# Reading a minibinder interface on an iron complex transport protein

The binder covers a mostly nonpolar helical patch, and the loops beside it, on an iron complex transport system substrate-binding protein. This 85-residue minibinder meets the patch with its third and fourth helices and the loop joining them.

Target sequence: MSFLNAVINKLEDEVLSEELQERVDLIQHKIKFMEQVTVACLDTENHLNFDLEGIINDAGGVLQADISQARVLIYLEKGAGMLEMMGIVPSLLNKDWPAVEYNRVYLLDDQAAEASDASAMVALLEDIAEMLYPGYFIFGNEGKNWSSFGV

Starting binder: DDDDDDEEAFEHFKRLMEEFLAENNGEGAREFRRFVEVYERDPSSDEAERALRKFLAAFAREYAGEPNPELRRAMRRFIRHFEAR

This is the structural model for those sequences.
């Protein structure tokens, strides 16, 4: 049972619940035959963040406790805007990290990362799935909620 | 007072970035000079934000993994003021 299925099952709004469930199911169905993606979430001190584990697992990711084991990095910092992250994250990267070598570093907007209700959580799931499986999903929030980071 | 802080943040960032870029003629240096020109003309314009984004992308491509804590702090301070505008 996925993290978001449990969240959605608690909703009283049947129409919203059905819509959100369909969005989750679409992603889950499409990724079930794909390899899981190792991920690390970092703040601007390169401290690991595990708060998004449920949503990341639902998107096909597996959070790592070791940055060098992650094929994807997602940077998020409470209170930081996207431009701030673009400015400071380059100097935090290590060229020996697989995610840096393969250009899989992403910046996640603080407001999007809070995901405080079920609709916001499903929107975040969609964004993370697009980050983890580039070319398989297009949800339209790149440049708004998150950005790829070319290194 | 807030306006003075914005000008101080920009000038500090500009000075450190110019020192860091020095004699470099790469894409990052060109985009930085373009950003400065646009920003000094109209700091609140959409063009200034687009120029900043373009510069930051070029900077990341050329200097990722090169630590410079003083420049990072100046950049962070400037961008926070820029985003608050």
């Amino acid at each position: 049972m996925s993290f978001l299925n449990a969240v959605i099952n608690k909703l009283e709004d049947e129409v919203l619940s059905e819509e959100l469930q369909e969005r989750v199911d679409l992603i889950q169905h499409k990724i079930k035959f794909m390899e899981q993606v190792t991920v690390a979430c970092l703040d601007t001190e390169n401290h690991l963040n595990f708060d998004l584990e449920g949503i990341i697992n639902d998107a096909g990711g597996v959070l790592q406790a070791d940055i060098s084991q992650a094929r994807v990095l997602i940077y998020l910092e409470k209170g930081a805007g996207m431009l701030e992250m673009m400015g400071i994250v380059p100097s935090l990267l290590n060229k020996d990290w697989p995610a840096v070598e393969y250009n899989r570093v992403y910046l996640l907007d603080d407001q999007a990362a809070e995901a405080s209700d079920a609709s916001a959580m499903v929107a975040l799931l969609e964004d993370i799935a697009e980050m983890l499986y580039p070319g398989y999903f297009i949800f339209g929030n790149e440049g708004k909620n998150w950005s790829s980071f070319g290194v | 007072d807030d306006d003075d802080d914005d000008e101080e943040a920009f000038e500090h960032f500009k000075r450190l970035m110019e020192e860091f870029l020095a004699e470099n003629n790469g894409e990052g240096a060109r985009e930085f000079r373009r950003f400065v020109e646009v920003y000094e003309r109209d700091p609140s314009s959409d063009e200034a934000e687009r120029a900043l984004r373009k510069f930051l992308a070029a900077f990341a491509r050329e200097y990722a993994g090169e630590p410079n804590p003083e420049l990072r702090r100046a950049m962070r301070r400037f961008i926070r003021h820029f985003e608050a505008r």

All structures and binding effects here are computed, and only experiments could confirm them. Each mutant is made from the baseline, the best design so far, and its edits carry forward only if it ranks better. Residues belong to the binder unless marked as the target's.

## The faces of helices 3 and 4

What does p.Arg53Tyr + p.Arg76Gln + p.Phe82Leu + p.Glu83Lys do to the starting design? Arg53, Phe82 and Glu83 lie against target Leu83, while Arg76 bonds to target Thr44 and Glu84.

Predicted affinity decreases sharply, and no reliable complex emerges. Glutamine cannot keep Arg76's salt bridge, which is one possible cause.

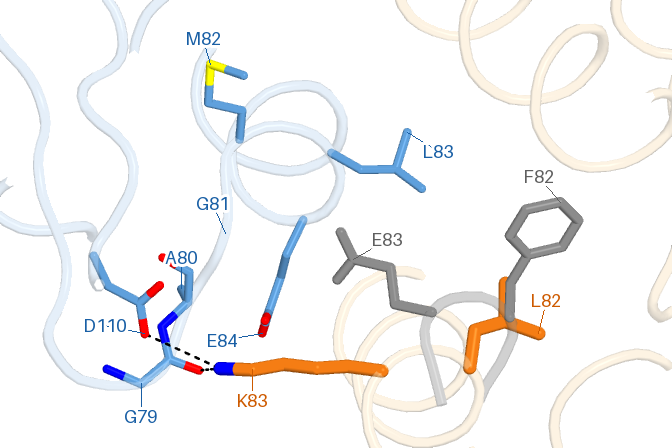
Edits p.Glu83Lys + p.Phe82Leu near target Gly81, Leu83 and Glu84, with old side chains gray, new ones orange and target residues blue. Here and below, any dashes link polar atoms that lie close in one sampled model; the text counts only contacts that most of the models share.

How does p.Leu21Met + p.Pro67Gly + p.Met75Ile + p.Ile79Val fare? Met75 covers target Gly87, and Ile79 meets target Leu83 and Glu84. Pro67 grazes target Ser91, and Leu21 has no lasting contact.

This mutant ranks worse. The new residues keep the same partners, so the contacts do not explain the result.

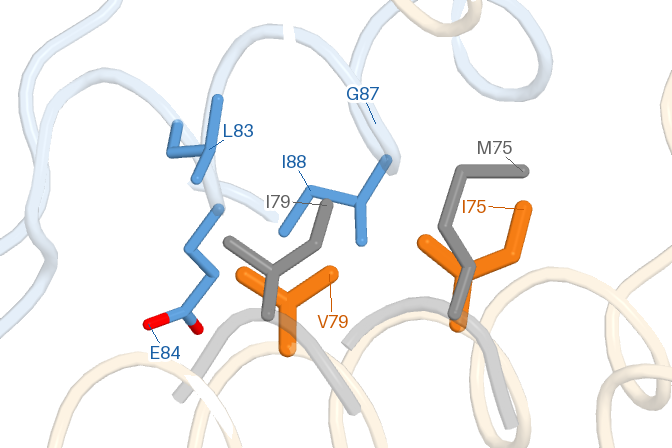
Edits p.Ile79Val + p.Met75Ile beside target Leu83, Glu84, Gly87 and Ile88.

What follows from p.Glu11Arg + p.Leu56Phe + p.Ala57Arg + p.Phe59Tyr? Leu56 rests on target Leu83, Met86 and Gly87, Ala57 brushes target Met86, and the other two make no steady contact.

Predicted binding is improved, and all four edits enter the baseline. Phe56 keeps leucine's partners, Tyr59 reaches target Pro90, and Leu52 and Met75 gain target Leu83 and Ile88, respectively. A broad ring may suit the space left by the target's glycine, though no single edit can be credited.

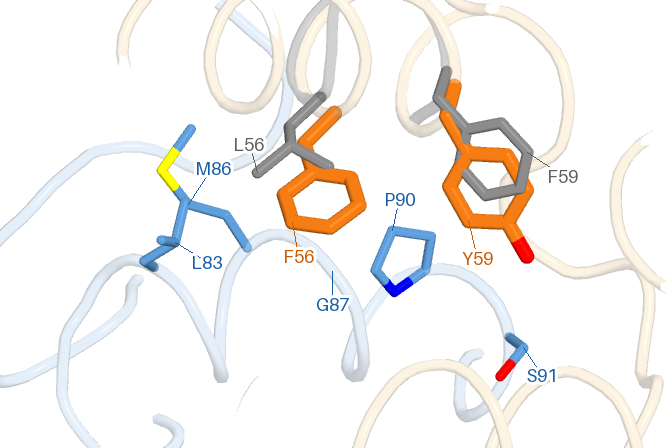
Edits p.Leu56Phe + p.Phe59Tyr with target Leu83, Met86, Gly87 and Pro90.

Where does p.Glu8Ala + p.Ala22Gly + p.Ala60Leu + p.Asn68Ser rank? Ala60 sits against target Pro90 and Phe149, Asn68 skims target Ser91, and the others lack stable contacts.

It ranks far worse. Leu60 keeps both partners, and Glu66 even gains a salt bridge to target Lys95. Leucine may crowd a site sized for alanine, but the contacts leave the cause open.

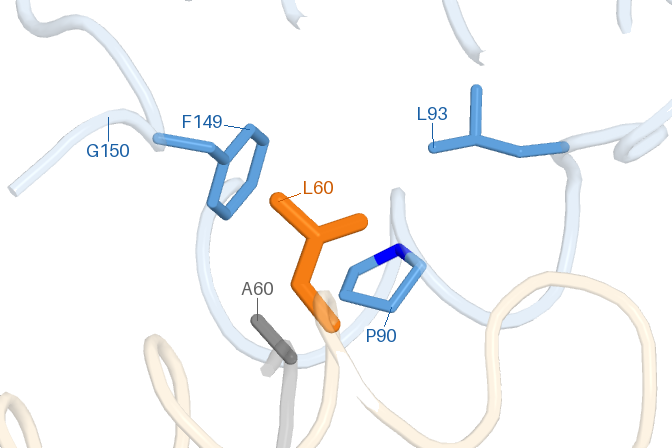
Edit p.Ala60Leu among target Pro90, Leu93 and Phe149.

What happens with p.Arg57Lys + p.Ala64Phe + p.Arg76Glu + p.Phe82Ile? Arg76 pairs with target Glu84 and Phe82 meets target Leu83, while Arg57 and Ala64 touch the target only lightly.

Predicted binding is greatly reduced, with no dependable placement of the binder. Charge reversal at 76 plausibly turns attraction to target Glu84 into repulsion, although the other edits may contribute.

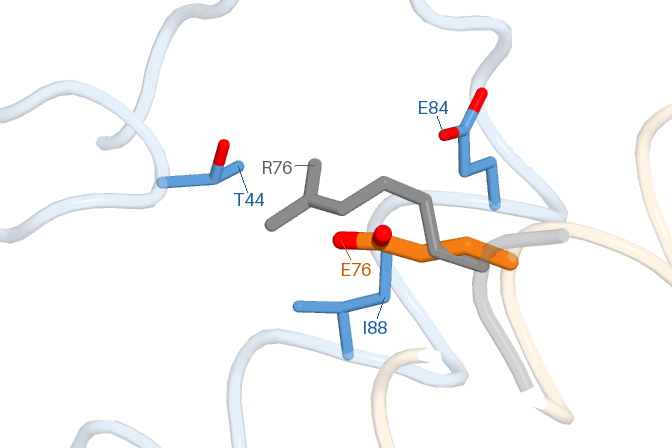
Edit p.Arg76Glu with target Thr44, Glu84 and Ile88.

## Helix 2 and the connecting loop

Does p.Gly28Ala matter? Gly28 lies in helix 2, without a steady target contact.

The mutant is superior by the score and becomes the baseline. Ala28 has no target partner either, but Arg61 gains a hydrogen bond to the backbone of target Gly150. Alanine favors helices more than glycine does, so it may help by steadying the fold.

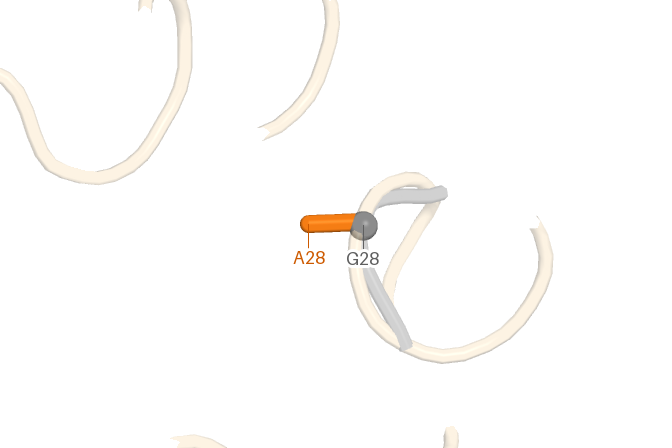
Edit p.Gly28Ala, with no target residue close enough to draw.

What is the effect of p.Gly65Tyr? This loop glycine forms a backbone-to-backbone hydrogen bond with target Pro90.

Predicted affinity decreases. Tyr65 keeps the bond and adds contacts with target Leu93, Lys95 and Val100, while Arg61 loses its bond. The loop may need a backbone shape that glycine adopts most easily.

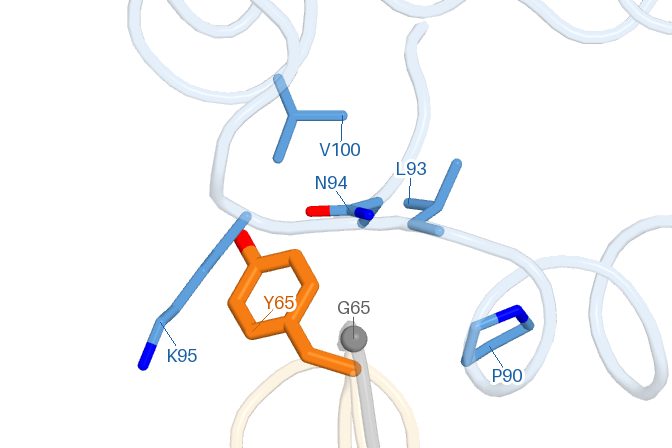
Edit p.Gly65Tyr near target Pro90, Leu93, Lys95 and Val100.

## Along the target helix

How does p.Leu52Ala + p.Tyr59Met + p.Arg61Pro + p.Pro67Glu compare? Leu52 meets target Leu83, Tyr59 covers target Pro90, Arg61 bonds to target Gly150, and Pro67 grazes target Ser91.

It is far inferior by the score. Ala52 retains its partner, but Met59 and Glu67 have none, and Pro61 only brushes target Val151. Proline may distort helix 3, compounding the loss of ring packing.

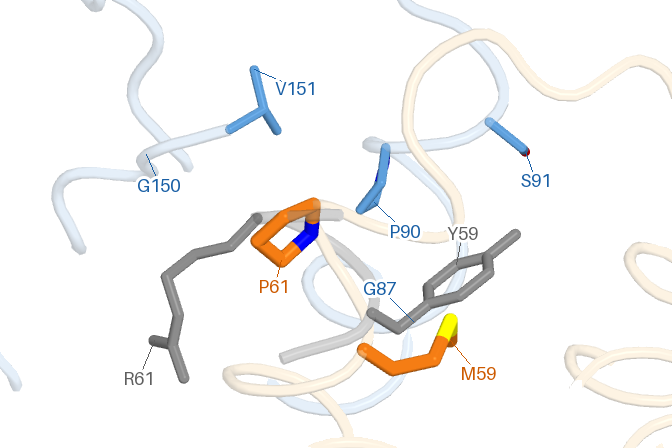
Edits p.Tyr59Met + p.Arg61Pro with target Pro90, Gly150 and Val151.

What comes of p.Arg53Ser + p.Tyr63Ile + p.Arg72Trp + p.Met75Gln? Arg72 lies across target Ile88 and Leu92 and hydrogen-bonds to target Ser91. Arg53 meets target Leu83 and Met86, Met75 covers target Gly87, and Tyr63 skims target Pro90.

The mutant ranks far worse, and its bound arrangement is uncertain. Tryptophan probably cannot reproduce arginine's bonds, and serine and glutamine offer less nonpolar surface.

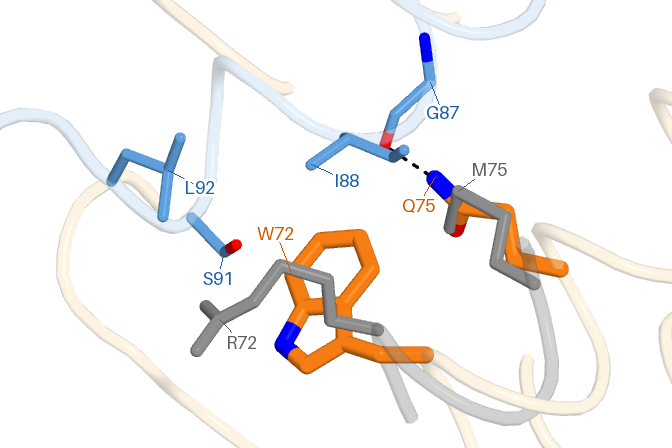
Edits p.Arg72Trp + p.Met75Gln beside target Gly87, Ile88, Ser91 and Leu92.

What does p.Phe56Gly do alone? The Phe56 ring spans target Leu83, Met86 and Gly87.

Predicted affinity decreases steeply, leaving no trustworthy model of the complex. Removing the ring likely empties a central hydrophobic contact, and glycine may also loosen helix 3.

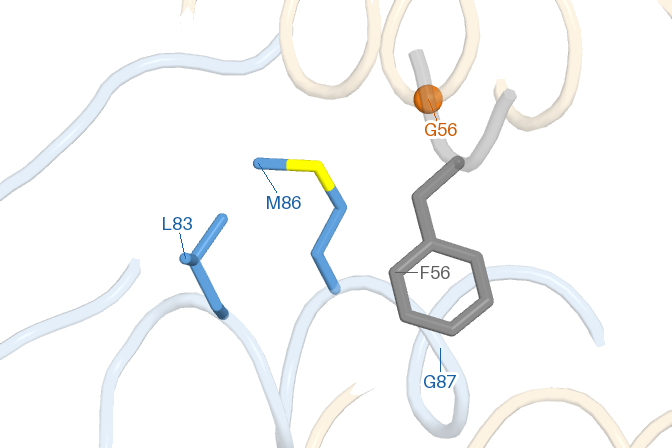
Edit p.Phe56Gly facing target Leu83, Met86 and Gly87.

## The loop and the Leu83 end of the target patch

How does p.Gly65His fare at the residue whose backbone bonds to target Pro90?

Predicted binding is strongly reduced. Like tyrosine, histidine keeps that bond and reaches target Leu93, Lys95 and Val100, while the Arg61 bond disappears. Extra contact apparently cannot repay the loss of glycine's flexibility.

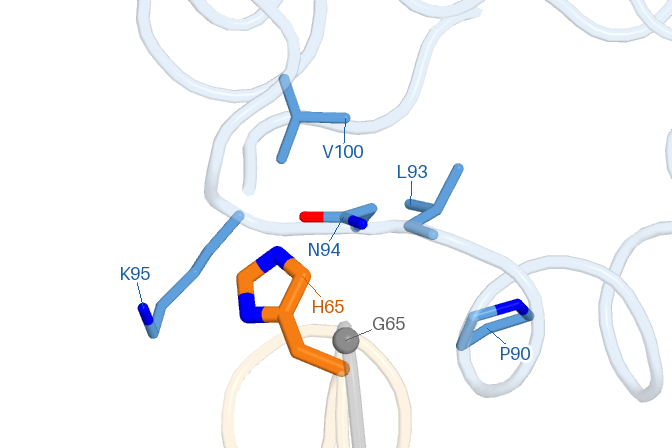
Edit p.Gly65His near target Pro90, Leu93, Lys95 and Val100.

Where does p.Arg53Lys + p.Ala64Val + p.Glu66Gln + p.Phe82Leu land? Arg53 and Phe82 share target Leu83, Ala64 rests on target Phe149, and Glu66 makes only glancing contacts.

It is inferior by the score. Lys53 keeps arginine's partners, but Val64 shifts to target Leu93 and Leu82 scarcely reaches target Leu83. Even these conservative edits may disturb the fit at both ends.

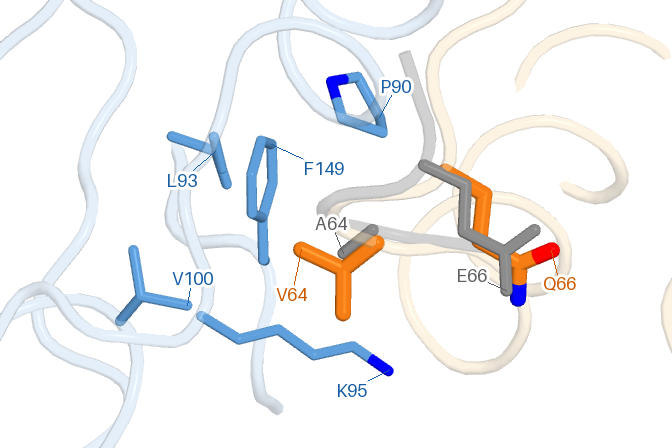
Edits p.Ala64Val + p.Glu66Gln with target Leu93, Lys95 and Phe149.

What about p.Leu52Phe, at a helix 3 position touching target Leu83?

This mutant ranks much worse. Phe52 still meets that leucine, but Arg61 and Ala64 lose target Gly150 and Phe149. The larger ring may shift the helix enough to disturb its far end.

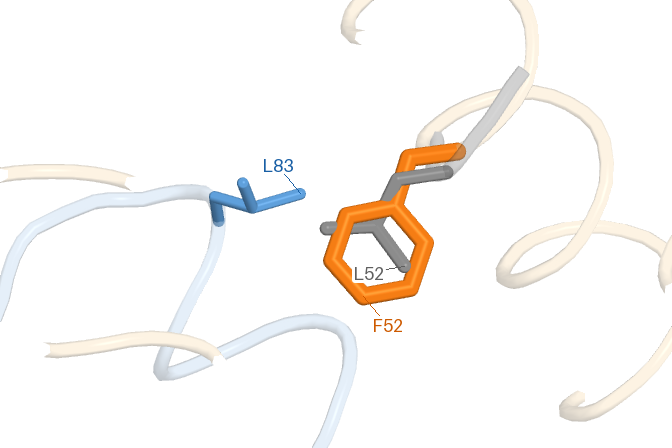
Edit p.Leu52Phe against target Leu83.

## The interface arginines

What results from p.Arg53Val + p.Phe56Asn + p.Arg57Ser + p.Arg72Val? Arg53 and Phe56 share target Leu83 and Met86, Arg57 meets target Val151, and Arg72 engages target Ile88, Ser91 and Leu92.

Predicted affinity decreases greatly. Val53 and Ser57 merely graze the surface, Asn56 loses target Leu83, and Val72 keeps only target Ile88. The shorter side chains probably leave too much of the patch uncovered.

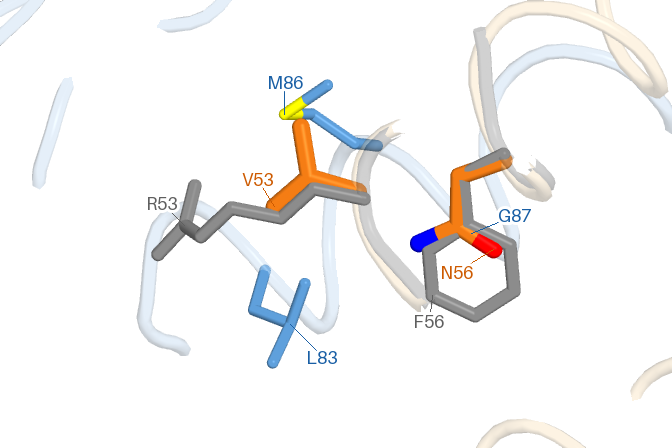
Edits p.Phe56Asn + p.Arg53Val with target Leu83, Met86 and Gly87.

How does the baseline respond to p.Tyr59Gly + p.Arg72Glu + p.Arg80Gln + p.Phe82Tyr? In order, the old residues' partners include target Pro90, Ser91, Glu84 and Leu83.

Predicted binding is much reduced. Tyr82 holds its contact, but Gly59 loses its partner, Glu72 keeps only target Ile88, and Gln80 forms no salt bridge. These losses likely add up.

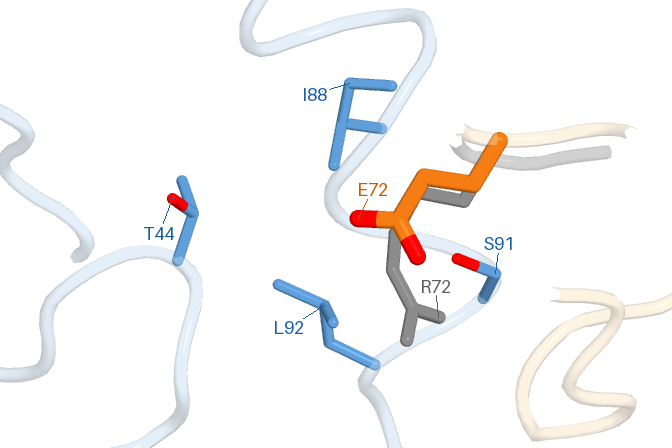
Edit p.Arg72Glu beside target Ile88, Ser91 and Leu92.

What does p.Arg76Val do by itself? Arg76 hydrogen-bonds to target Thr44, forms a salt bridge with target Glu84 and leans on target Ile88.

The mutant is far inferior by the score. Val76 retains only target Ile88, and Arg61, Ala64 and Arg72 also lose interactions. Together with the glutamine and glutamate mutants, this suggests that the site needs both reach and positive charge.

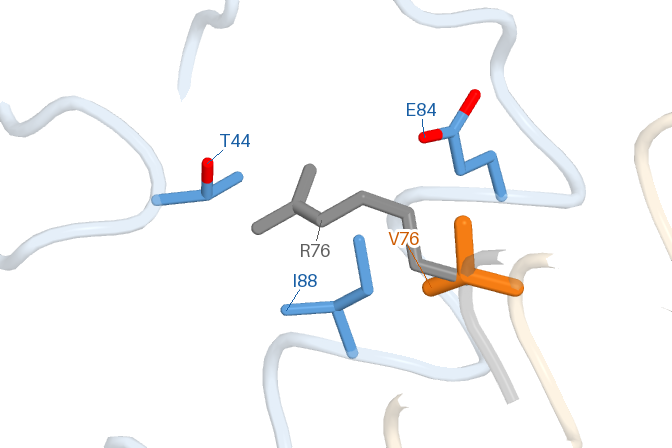
Edit p.Arg76Val with target Thr44, Glu84 and Ile88.

## From the loop into helix 4

How does p.Gly65Val rank, with a branched residue at the backbone link to target Pro90?

It ranks far worse. Val65 preserves the link and touches target Leu93, Asn94 and Lys95, while Arg61 again loses its bond. Three different replacements now point to a likely backbone preference for glycine.

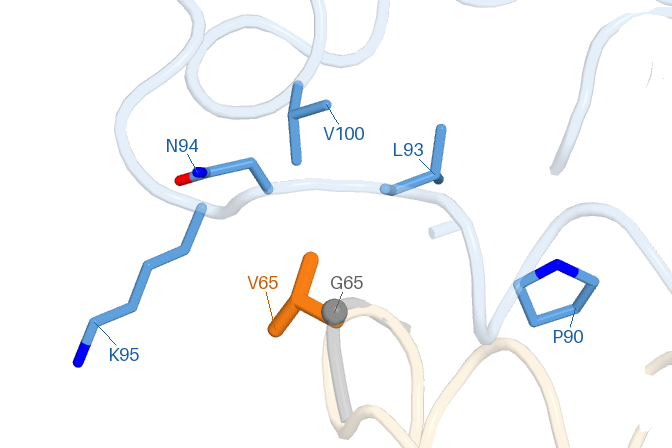
Edit p.Gly65Val near target Pro90, Leu93, Asn94 and Lys95.

What follows from p.Ala64Val + p.Glu66Val + p.Arg80Glu + p.Glu83Gln? Ala64 meets target Phe149, and Glu66 skims the surface. Arg80 pairs with target Glu84, which also lies near the like-charged Glu83.

Predicted affinity decreases. Gln83 removes one repulsion, but Glu80 puts another in place of a salt bridge, and Val64 leaves target Phe149. These costs seem to outweigh a new bridge from Arg76 to target Glu77.

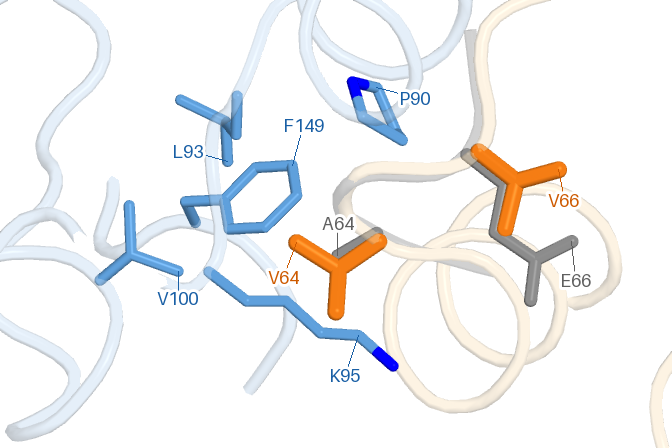
Edits p.Ala64Val + p.Glu66Val with target Leu93, Lys95 and Phe149.

How does p.Arg72Glu + p.Met75His + p.Ile79Val + p.Arg80Phe fare? Along helix 4, Arg72 engages target Ile88, Ser91 and Leu92, Met75 covers target Gly87, and Ile79 and Arg80 both touch target Glu84.

Predicted binding is sharply reduced. Glu72 and His75 make hydrogen bonds, but packing at 72 vanishes, Val79 and Phe80 miss target Glu84, and Leu52 and Phe56 leave target Leu83. The polar bonds apparently cannot replace the lost packing and salt bridge.

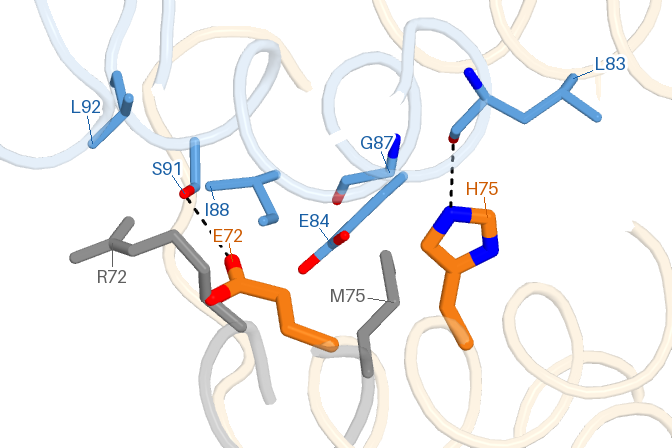
Edits p.Arg72Glu + p.Met75His with target Leu83, Gly87, Ile88 and Ser91.

## The whole interface

The best design carries p.Glu11Arg + p.Gly28Ala + p.Leu56Phe + p.Ala57Arg + p.Phe59Tyr. It ranks better than the start, and its interface is predicted with confidence.

Final binder: DDDDDDEEAFRHFKRLMEEFLAENNGEAAREFRRFVEVYERDPSSDEAERALRKFFRAYAREYAGEPNPELRRAMRRFIRHFEAR

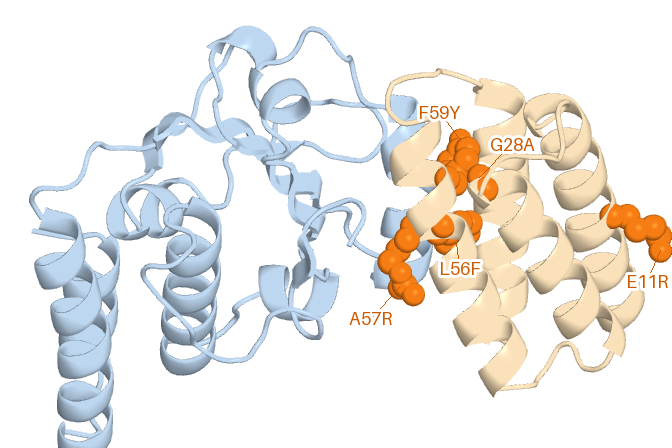
The final complex, with the target pale blue, the binder pale orange and side chains that differ from the start as orange spheres.

The predictions favor nonpolar cover over target Leu83, Met86 and Gly87, with an aromatic ring at 56 flanked by Leu52, Met75, Ile79 and Phe82. Around target Pro90 and Phe149, they favor Tyr59, small residues at 60 and 64, and glycine at 65. Long, positive side chains complete the interface, with Arg72 reaching target Ser91, and Arg76 and Arg80 pairing with target Glu84. Away from the target, helix-forming alanine is preferred at 28.

Single edits support the choices at 28, 52, 56, 65 and 76, while the rest depend on combined edits and modelled contacts. The predictions argue against stripping the ring from 56, placing short or acidic residues at 72, 76 or 80, and adding bulk at 52, 60, 64 or 65, even when it brings new contacts.